Reshaping a nanobody against a bacterial amino acid-binding protein

The surface this nanobody covers on its target, a bacterial amino acid-binding protein, is made of strands and neighboring loops, with hydrophobic side chains lying among charged ones. All structures and binding outcomes here are computational estimates, and none has been measured.

The target's sequence is: MKIKQVSIFIENKAGTLSAPCKLLSDAGINIVTLCLADTNDFGIMRLIVKDWQKAKKLLESKDYAVKITDVVAIEVEDRPGGLASILSVLEKSKLNVEYMYAFTSGKNGRAVLVFCFENPDEAVQILSSKGINVLGETHIFQK

The starting nanobody, our first running best, is: QVQLQESGGGLVQAGGSLRLSCAASGNTFNLYIMGWYRQAPGKEREFVAAIDRFDFAKYADSVKGRFTISRDNAKNTVYLQMNSLKPEDTAVYYCASMTRSYWGQGTQVTVSS

Predicted starting complex, target first:
Amino acid sequence: MKIKQVSIFIENKAGTLSAPCKLLSDAGINIVTLCLADTNDFGIMRLIVKDWQKAKKLLESKDYAVKITDVVAIEVEDRPGGLASILSVLEKSKLNVEYMYAFTSGKNGRAVLVFCFENPDEAVQILSSKGINVLGETHIFQK
Amino acid sequence: QVQLQESGGGLVQAGGSLRLSCAASGNTFNLYIMGWYRQAPGKEREFVAAIDRFDFAKYADSVKGRFTISRDNAKNTVYLQMNSLKPEDTAVYYCASMTRSYWGQGTQVTVSS
């Protein structure tokens, strides 16, 4: 139960963050969440969108370098210690996290985190076996 | 605090290949995105290729399909494999941190027709 992340390689100049967002918006593609892994000159914009195939095609048509990555969405308690509890499970399970970021909202006092694991299939299997709620596309894009 | 040293430049005939290397030394924590620029005589320095630490790469249109950037994070080294070289590729090639805080001294690539 993995989801697709769309990554674009951008130059870090005025307008370079807004341009791809406007392109997607004009095509009716909603960005569910994002993160920017950045340096002074370049950055990697990481996006979660419902129709990732359409987003990829559109961005490539405008000469963006695009990468699709399998990531894992995990529901956590939105309270003190919720993240720490999940990170403790990951550490004990020896799951290597490459990076993570959060959605801005969840449901019923719970938050959603997106993780990039070195081995996402192994991560899904282990986390599910421990009763951690791994969310699929139907849950992530439900609205 | 980071020193970048390019190597592998030289003279090559059109259609030939060269492989550039860039070794980084010193405090290398800041090398998340690395890449190559080039400057031909009388022209502005131009972007060639960049790579993040997860091997996600971006290329200038003029080199796409002919050049391949790669990195070995364990060796703090970035490579540029240049195939199907053209006289227009003649330039001094610079390795850079994409923060533009650190630059190498450059290596000359000359492509003869």

Numbering is sequential along each chain and follows no antibody scheme. Every swap is in the binder.

The first candidate makes I33→S in CDR1, where isoleucine rests against the target's F9, T39 and F42. Would it be expected to bind less well than the running best? Yes, far less well. No reliable bound arrangement emerges, probably because small, polar serine cannot cover those aromatic rings.

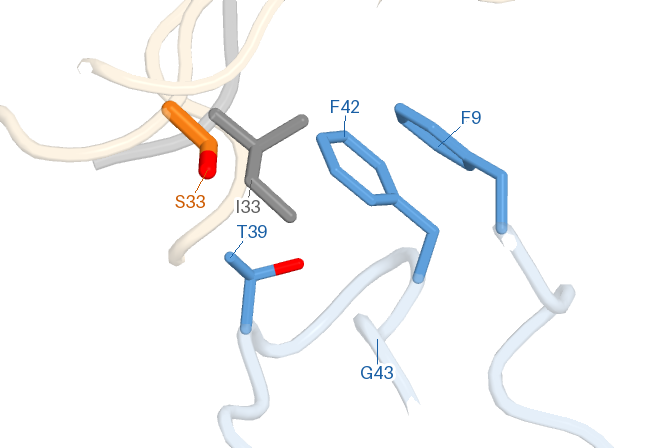
I33→S is shown near the target's F9, T39, F42 and G43, with the old side chain gray, the new one orange and target residues blue. Each close-up shows one of several predicted models, with close polar atoms joined by dashes; a bond that most other predictions lack is treated as absent in the text.

Next comes F54→L + F56→L + K58→Y in CDR2. F54 touches the target's E98 and Y99 and makes a backbone hydrogen bond to its K67. F56 lies against target residues S7, I8, F9, I44, A65, V66 and K67, and K58 against the target's F9 and F42. Is this a predicted improvement? No, it is a large step backward. The binder cannot be placed with confidence, and no single swap can be blamed.

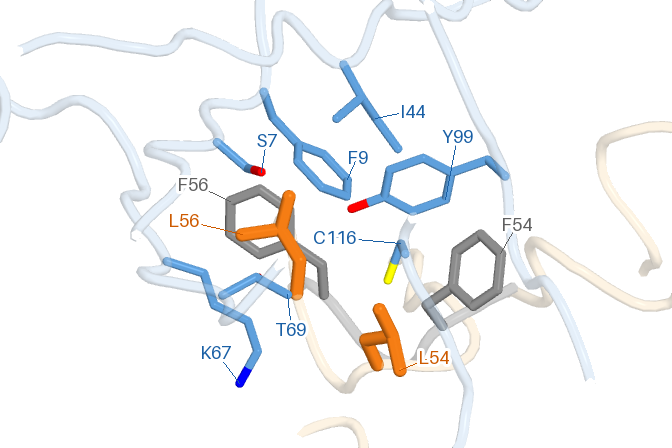
F56→L and F54→L appear with the target's S7, F9, I44, K67, T69, Y99 and C116.

F56→W enlarges the ring in that broad patch around the target's F9, I44 and V66. Would you agree that it makes a better binder? The prediction disagrees: it binds far worse. There is no dependable pose, which suggests that tryptophan is too bulky here.

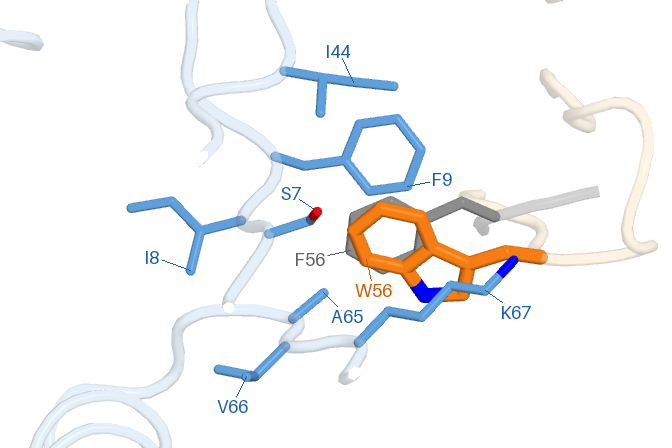
F56→W is drawn among the target's S7, I8, F9, I44, A65, V66 and K67.

R53→H replaces a CDR2 arginine that only grazes the target's E98. Is it a help, a hindrance or neither for predicted binding? Neither, really, so arginine stays. Histidine makes no lasting contact, and there was apparently little to lose.

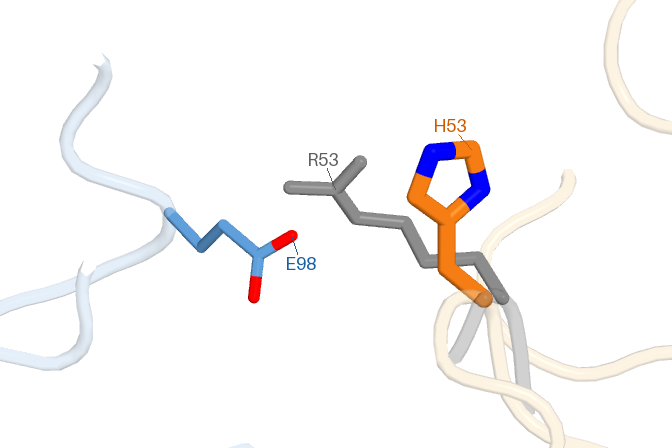
R53→H is shown beside the target's E98.

D52→N removes the charge from a CDR2 aspartate that brushes the target's F9 and I44. Does it leave the computed affinity intact? No, that drops sharply, and no convincing complex forms. Such faint contacts do not explain the loss, though the similar size of the two residues suggests that the charge matters.

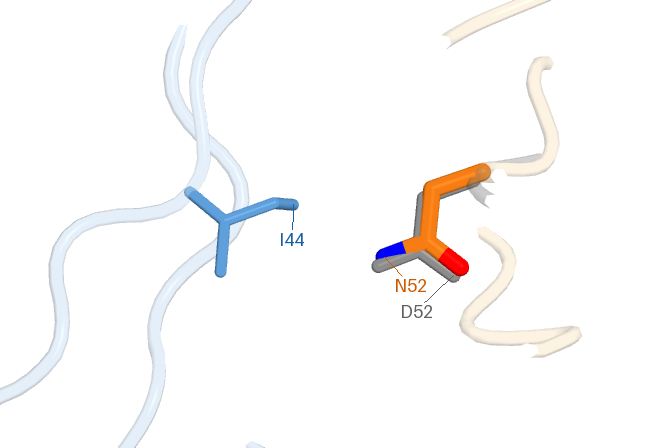
D52→N is laid onto the earlier design's pose, next to the target's I44.

In D55→G + F56→L + K58→G, all in CDR2, D55 has no steady partner, F56 fills the patch around the target's I44 and V66, and K58 leans on the target's F9 and F42. Would this candidate be expected to bind less well? No, it is predicted to bind better, and it becomes the running best.

L56 keeps the same neighbors, while G55 grazes the target's K67 and G58 its F9. The binder shifts, bringing its F29, Y32 and Y37 against the target's N96, Y99 and D41, respectively. Its I33 leaves the target's F9 and T39, and its F54 loses the backbone hydrogen bond. A trimmer CDR2 may let it settle differently, but the three swaps share the credit.

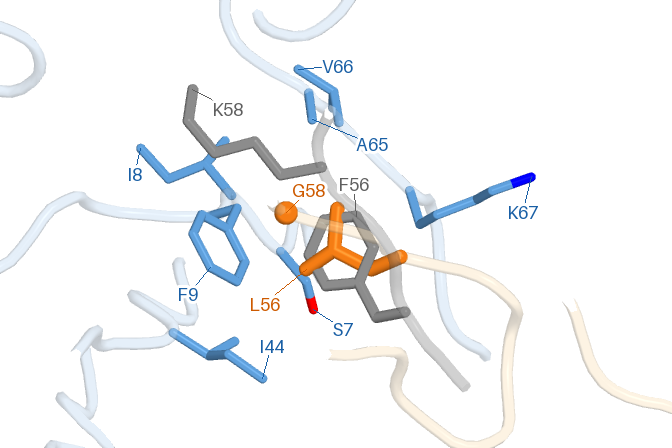
F56→L and K58→G appear with the target's S7, I8, F9, I44, A65, V66 and K67.

G58→K puts lysine back where glycine skims the target's F9. Is this predicted to improve on the running best? No, it is a long step backward, with no trustworthy pose. Lysine fit in the starting design, so the shifted binder may have no room left for it.

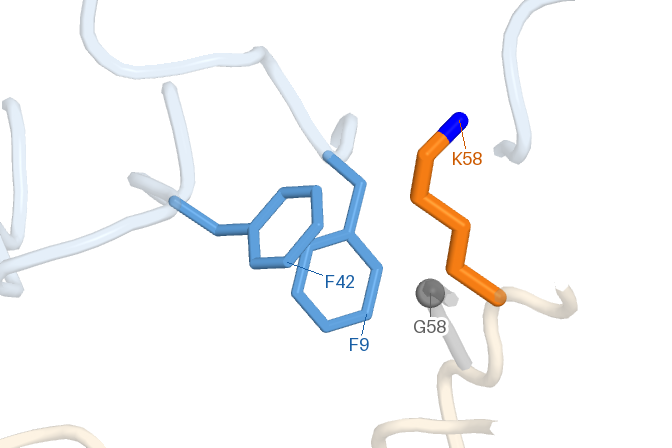
G58→K is shown near the target's F9 and F42.

Y32→L changes a CDR1 tyrosine that rests on the target's Y99. Suppose someone calls this a better binder: do you agree? The prediction does, and the swap is carried forward. Leucine also rests on the target's Y99. It may fit more comfortably, though the contacts alone do not explain the gain.

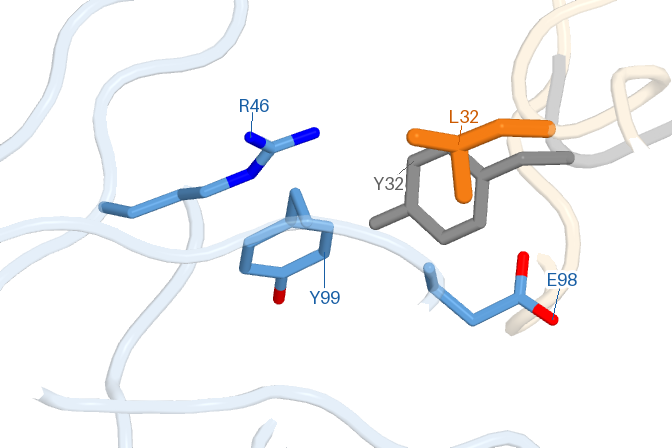
Y32→L is drawn with the target's R46, E98 and Y99.

I33→Y alters the isoleucine now seated against the target's F42 and I44. What is your verdict: help, hindrance or neither? It is a major hindrance to modelled binding. Tyrosine keeps both contacts and adds a hydrogen bond to the target's R46, but the binder's D61 loses its salt bridge with the target's K13. The larger ring may nudge the binder out of position, costing more than the new bond repays.

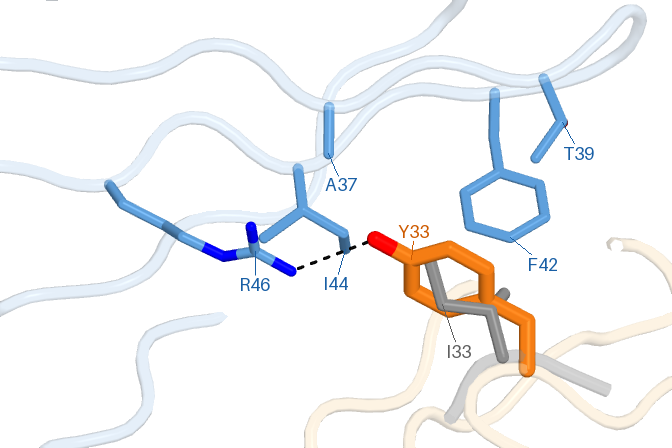
I33→Y appears among the target's A37, T39, F42, I44 and R46.

Consider A50→D + F54→I + Y59→F in CDR2. A50 meets the target's F42, F54 now lies on the target's T69 and C116, and Y59 just reaches the target's F9. Does predicted affinity survive intact? No, it falls steeply, and the binder finds no clear placement. A charge pressed against an aromatic face is a plausible cause, but the swaps cannot be separated.

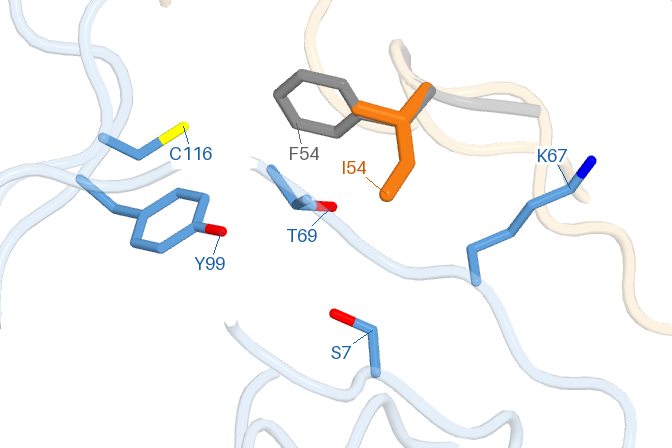
F54→I is laid onto the earlier design's pose, with the target's S7, K67, T69, Y99 and C116.

A57→I enlarges a CDR2 alanine in light contact with the target's F9 and A65. Would this candidate bind less well than the running best? Yes, it is predicted to. Isoleucine makes the same slight contacts, which leaves the loss unexplained.

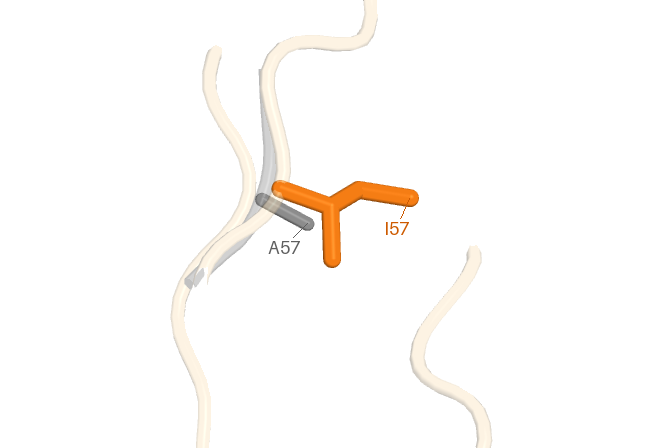
A57→I is shown with no target residue close enough to be drawn.

F29→K + D52→E changes a CDR1 residue that now only brushes the target's N96 and a CDR2 residue lying against its I44. Is the pair a predicted improvement? Yes, and it becomes the running best.

K29 remains at the fringe. E52 keeps the contact with the target's I44 and gains a salt bridge to its R46, while the binder's L32 and F54 both come against the target's E98. Glutamate's extra carbon probably brings the charge within reach of the arginine, although neither swap is tested alone.

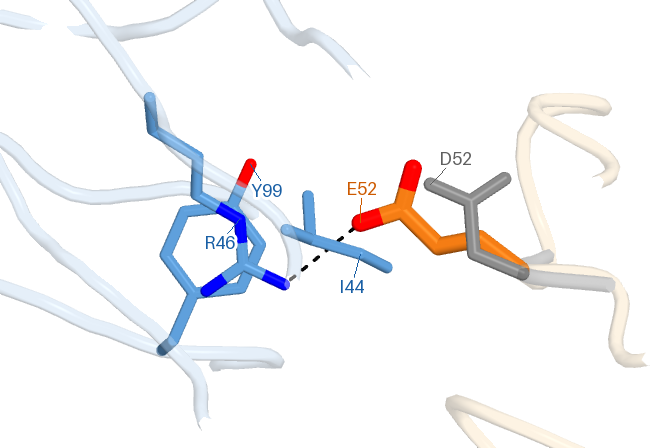
D52→E is drawn with the target's I44, R46 and Y99.

F54→Q + L56→M replaces the ring on the target's T69, E98 and C116 and the leucine in the patch around its I44 and V66. Would you agree that this binds better? The prediction says it binds far worse. Q54 keeps those neighbors and hydrogen-bonds to the target's E98, but M56 loses the target's V66, and the binder's L32 parts from the target's Y99. The added polar bond seemingly cannot make up for poorer hydrophobic packing.

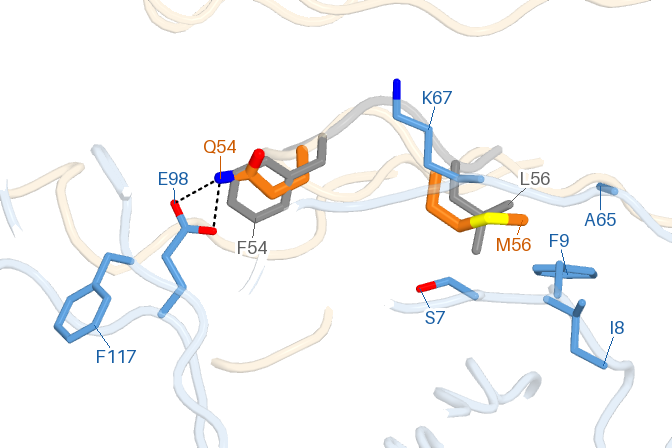
L56→M and F54→Q appear with the target's S7, I8, F9, A65, K67, E98 and F117.

G58→K returns on the current running best, whose glycine still grazes the target's F9. Is it a help, a hindrance or neither this time? It is again a large predicted hindrance, yielding no reliable complex. The intervening swaps have apparently made no room for lysine.

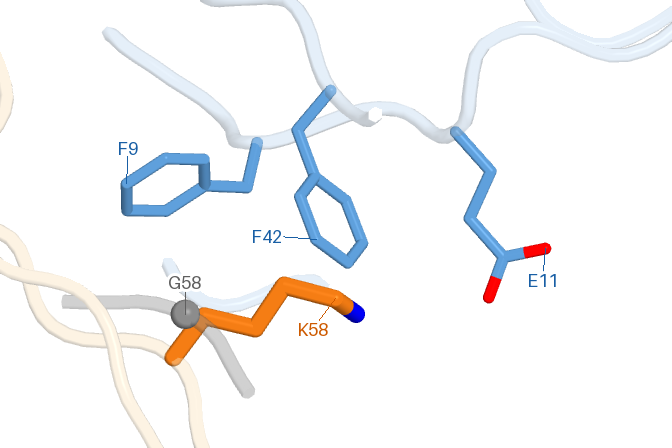
G58→K is shown beside the target's F9, E11 and F42.

L32→I + G58→Q alters the leucine on the target's E98 and Y99 and the glycine near its F9. Is the computed affinity left intact? No, it drops a long way, and the pose is uncertain. Crowding at binder position 58 would match the lysine results, but isoleucine's different branching may also contribute.

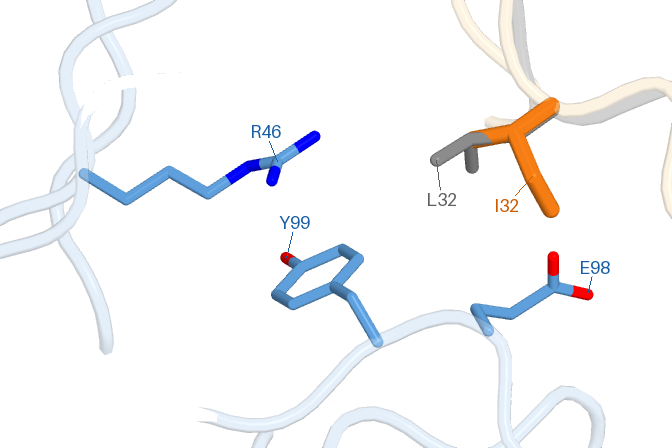
L32→I is laid onto the earlier design's pose, near the target's R46, E98 and Y99.

A50→K replaces the alanine against the target's F42. Would it be expected to bind less well? Yes, far less well, with no credible bound arrangement. A long, charged side chain probably cannot fit where a methyl group meets an aromatic ring.

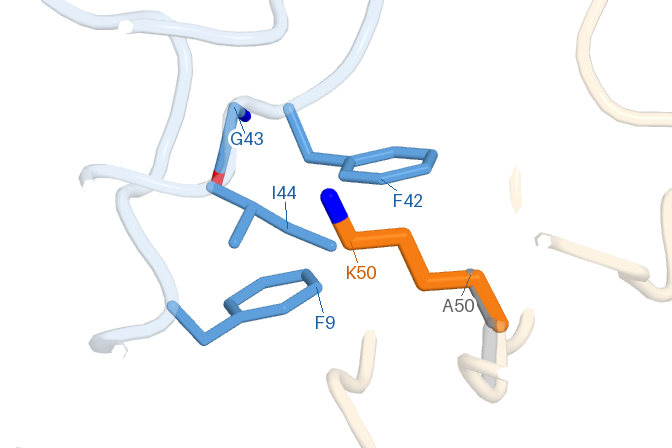
A50→K is laid onto the earlier design's pose, with the target's F9, F42, G43 and I44.

The overall best design carries F29→K + Y32→L + D52→E + D55→G + F56→L + K58→G. It is predicted to bind far better than the start, with moderate confidence in the modelled interface.

Its sequence is: QVQLQESGGGLVQAGGSLRLSCAASGNTKNLLIMGWYRQAPGKEREFVAAIERFGLAGYADSVKGRFTISRDNAKNTVYLQMNSLKPEDTAVYYCASMTRSYWGQGTQVTVSS

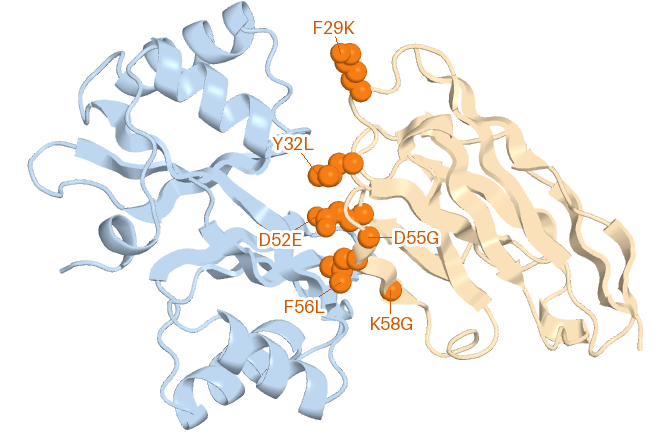
The whole final complex shows the target in pale blue and the binder in pale orange, with side chains that differ from the start as orange spheres.

Against this target, the predictions favor a hydrophobic center of carefully sized side chains. The binder's L56 covers the patch around the target's F9, I44 and V66, while the binder's I33, F47, A50 and M98 gather around the target's F42. Alongside, leucine at binder position 32 suits the target's E98 and Y99, and phenylalanine at binder position 54 covers the target's T69, E98 and C116.

Around that center, the favored design matches charges. The binder's E52, R53, D61 and K64 pair with the target's R46, E98, K13 and E11, respectively, although D61 also sits near the like charge of that E11. The binder's Y37 adds a hydrogen bond to the target's D41.

In the binder, the predictions favor keeping an acid at 52, alanine at 50 and 57, and glycine at 58 in this pose. They disfavor serine or tyrosine at 33, tryptophan at 56 and a charged side chain at 50, and they do not reward a new hydrogen bond that comes at the expense of existing packing or a salt bridge.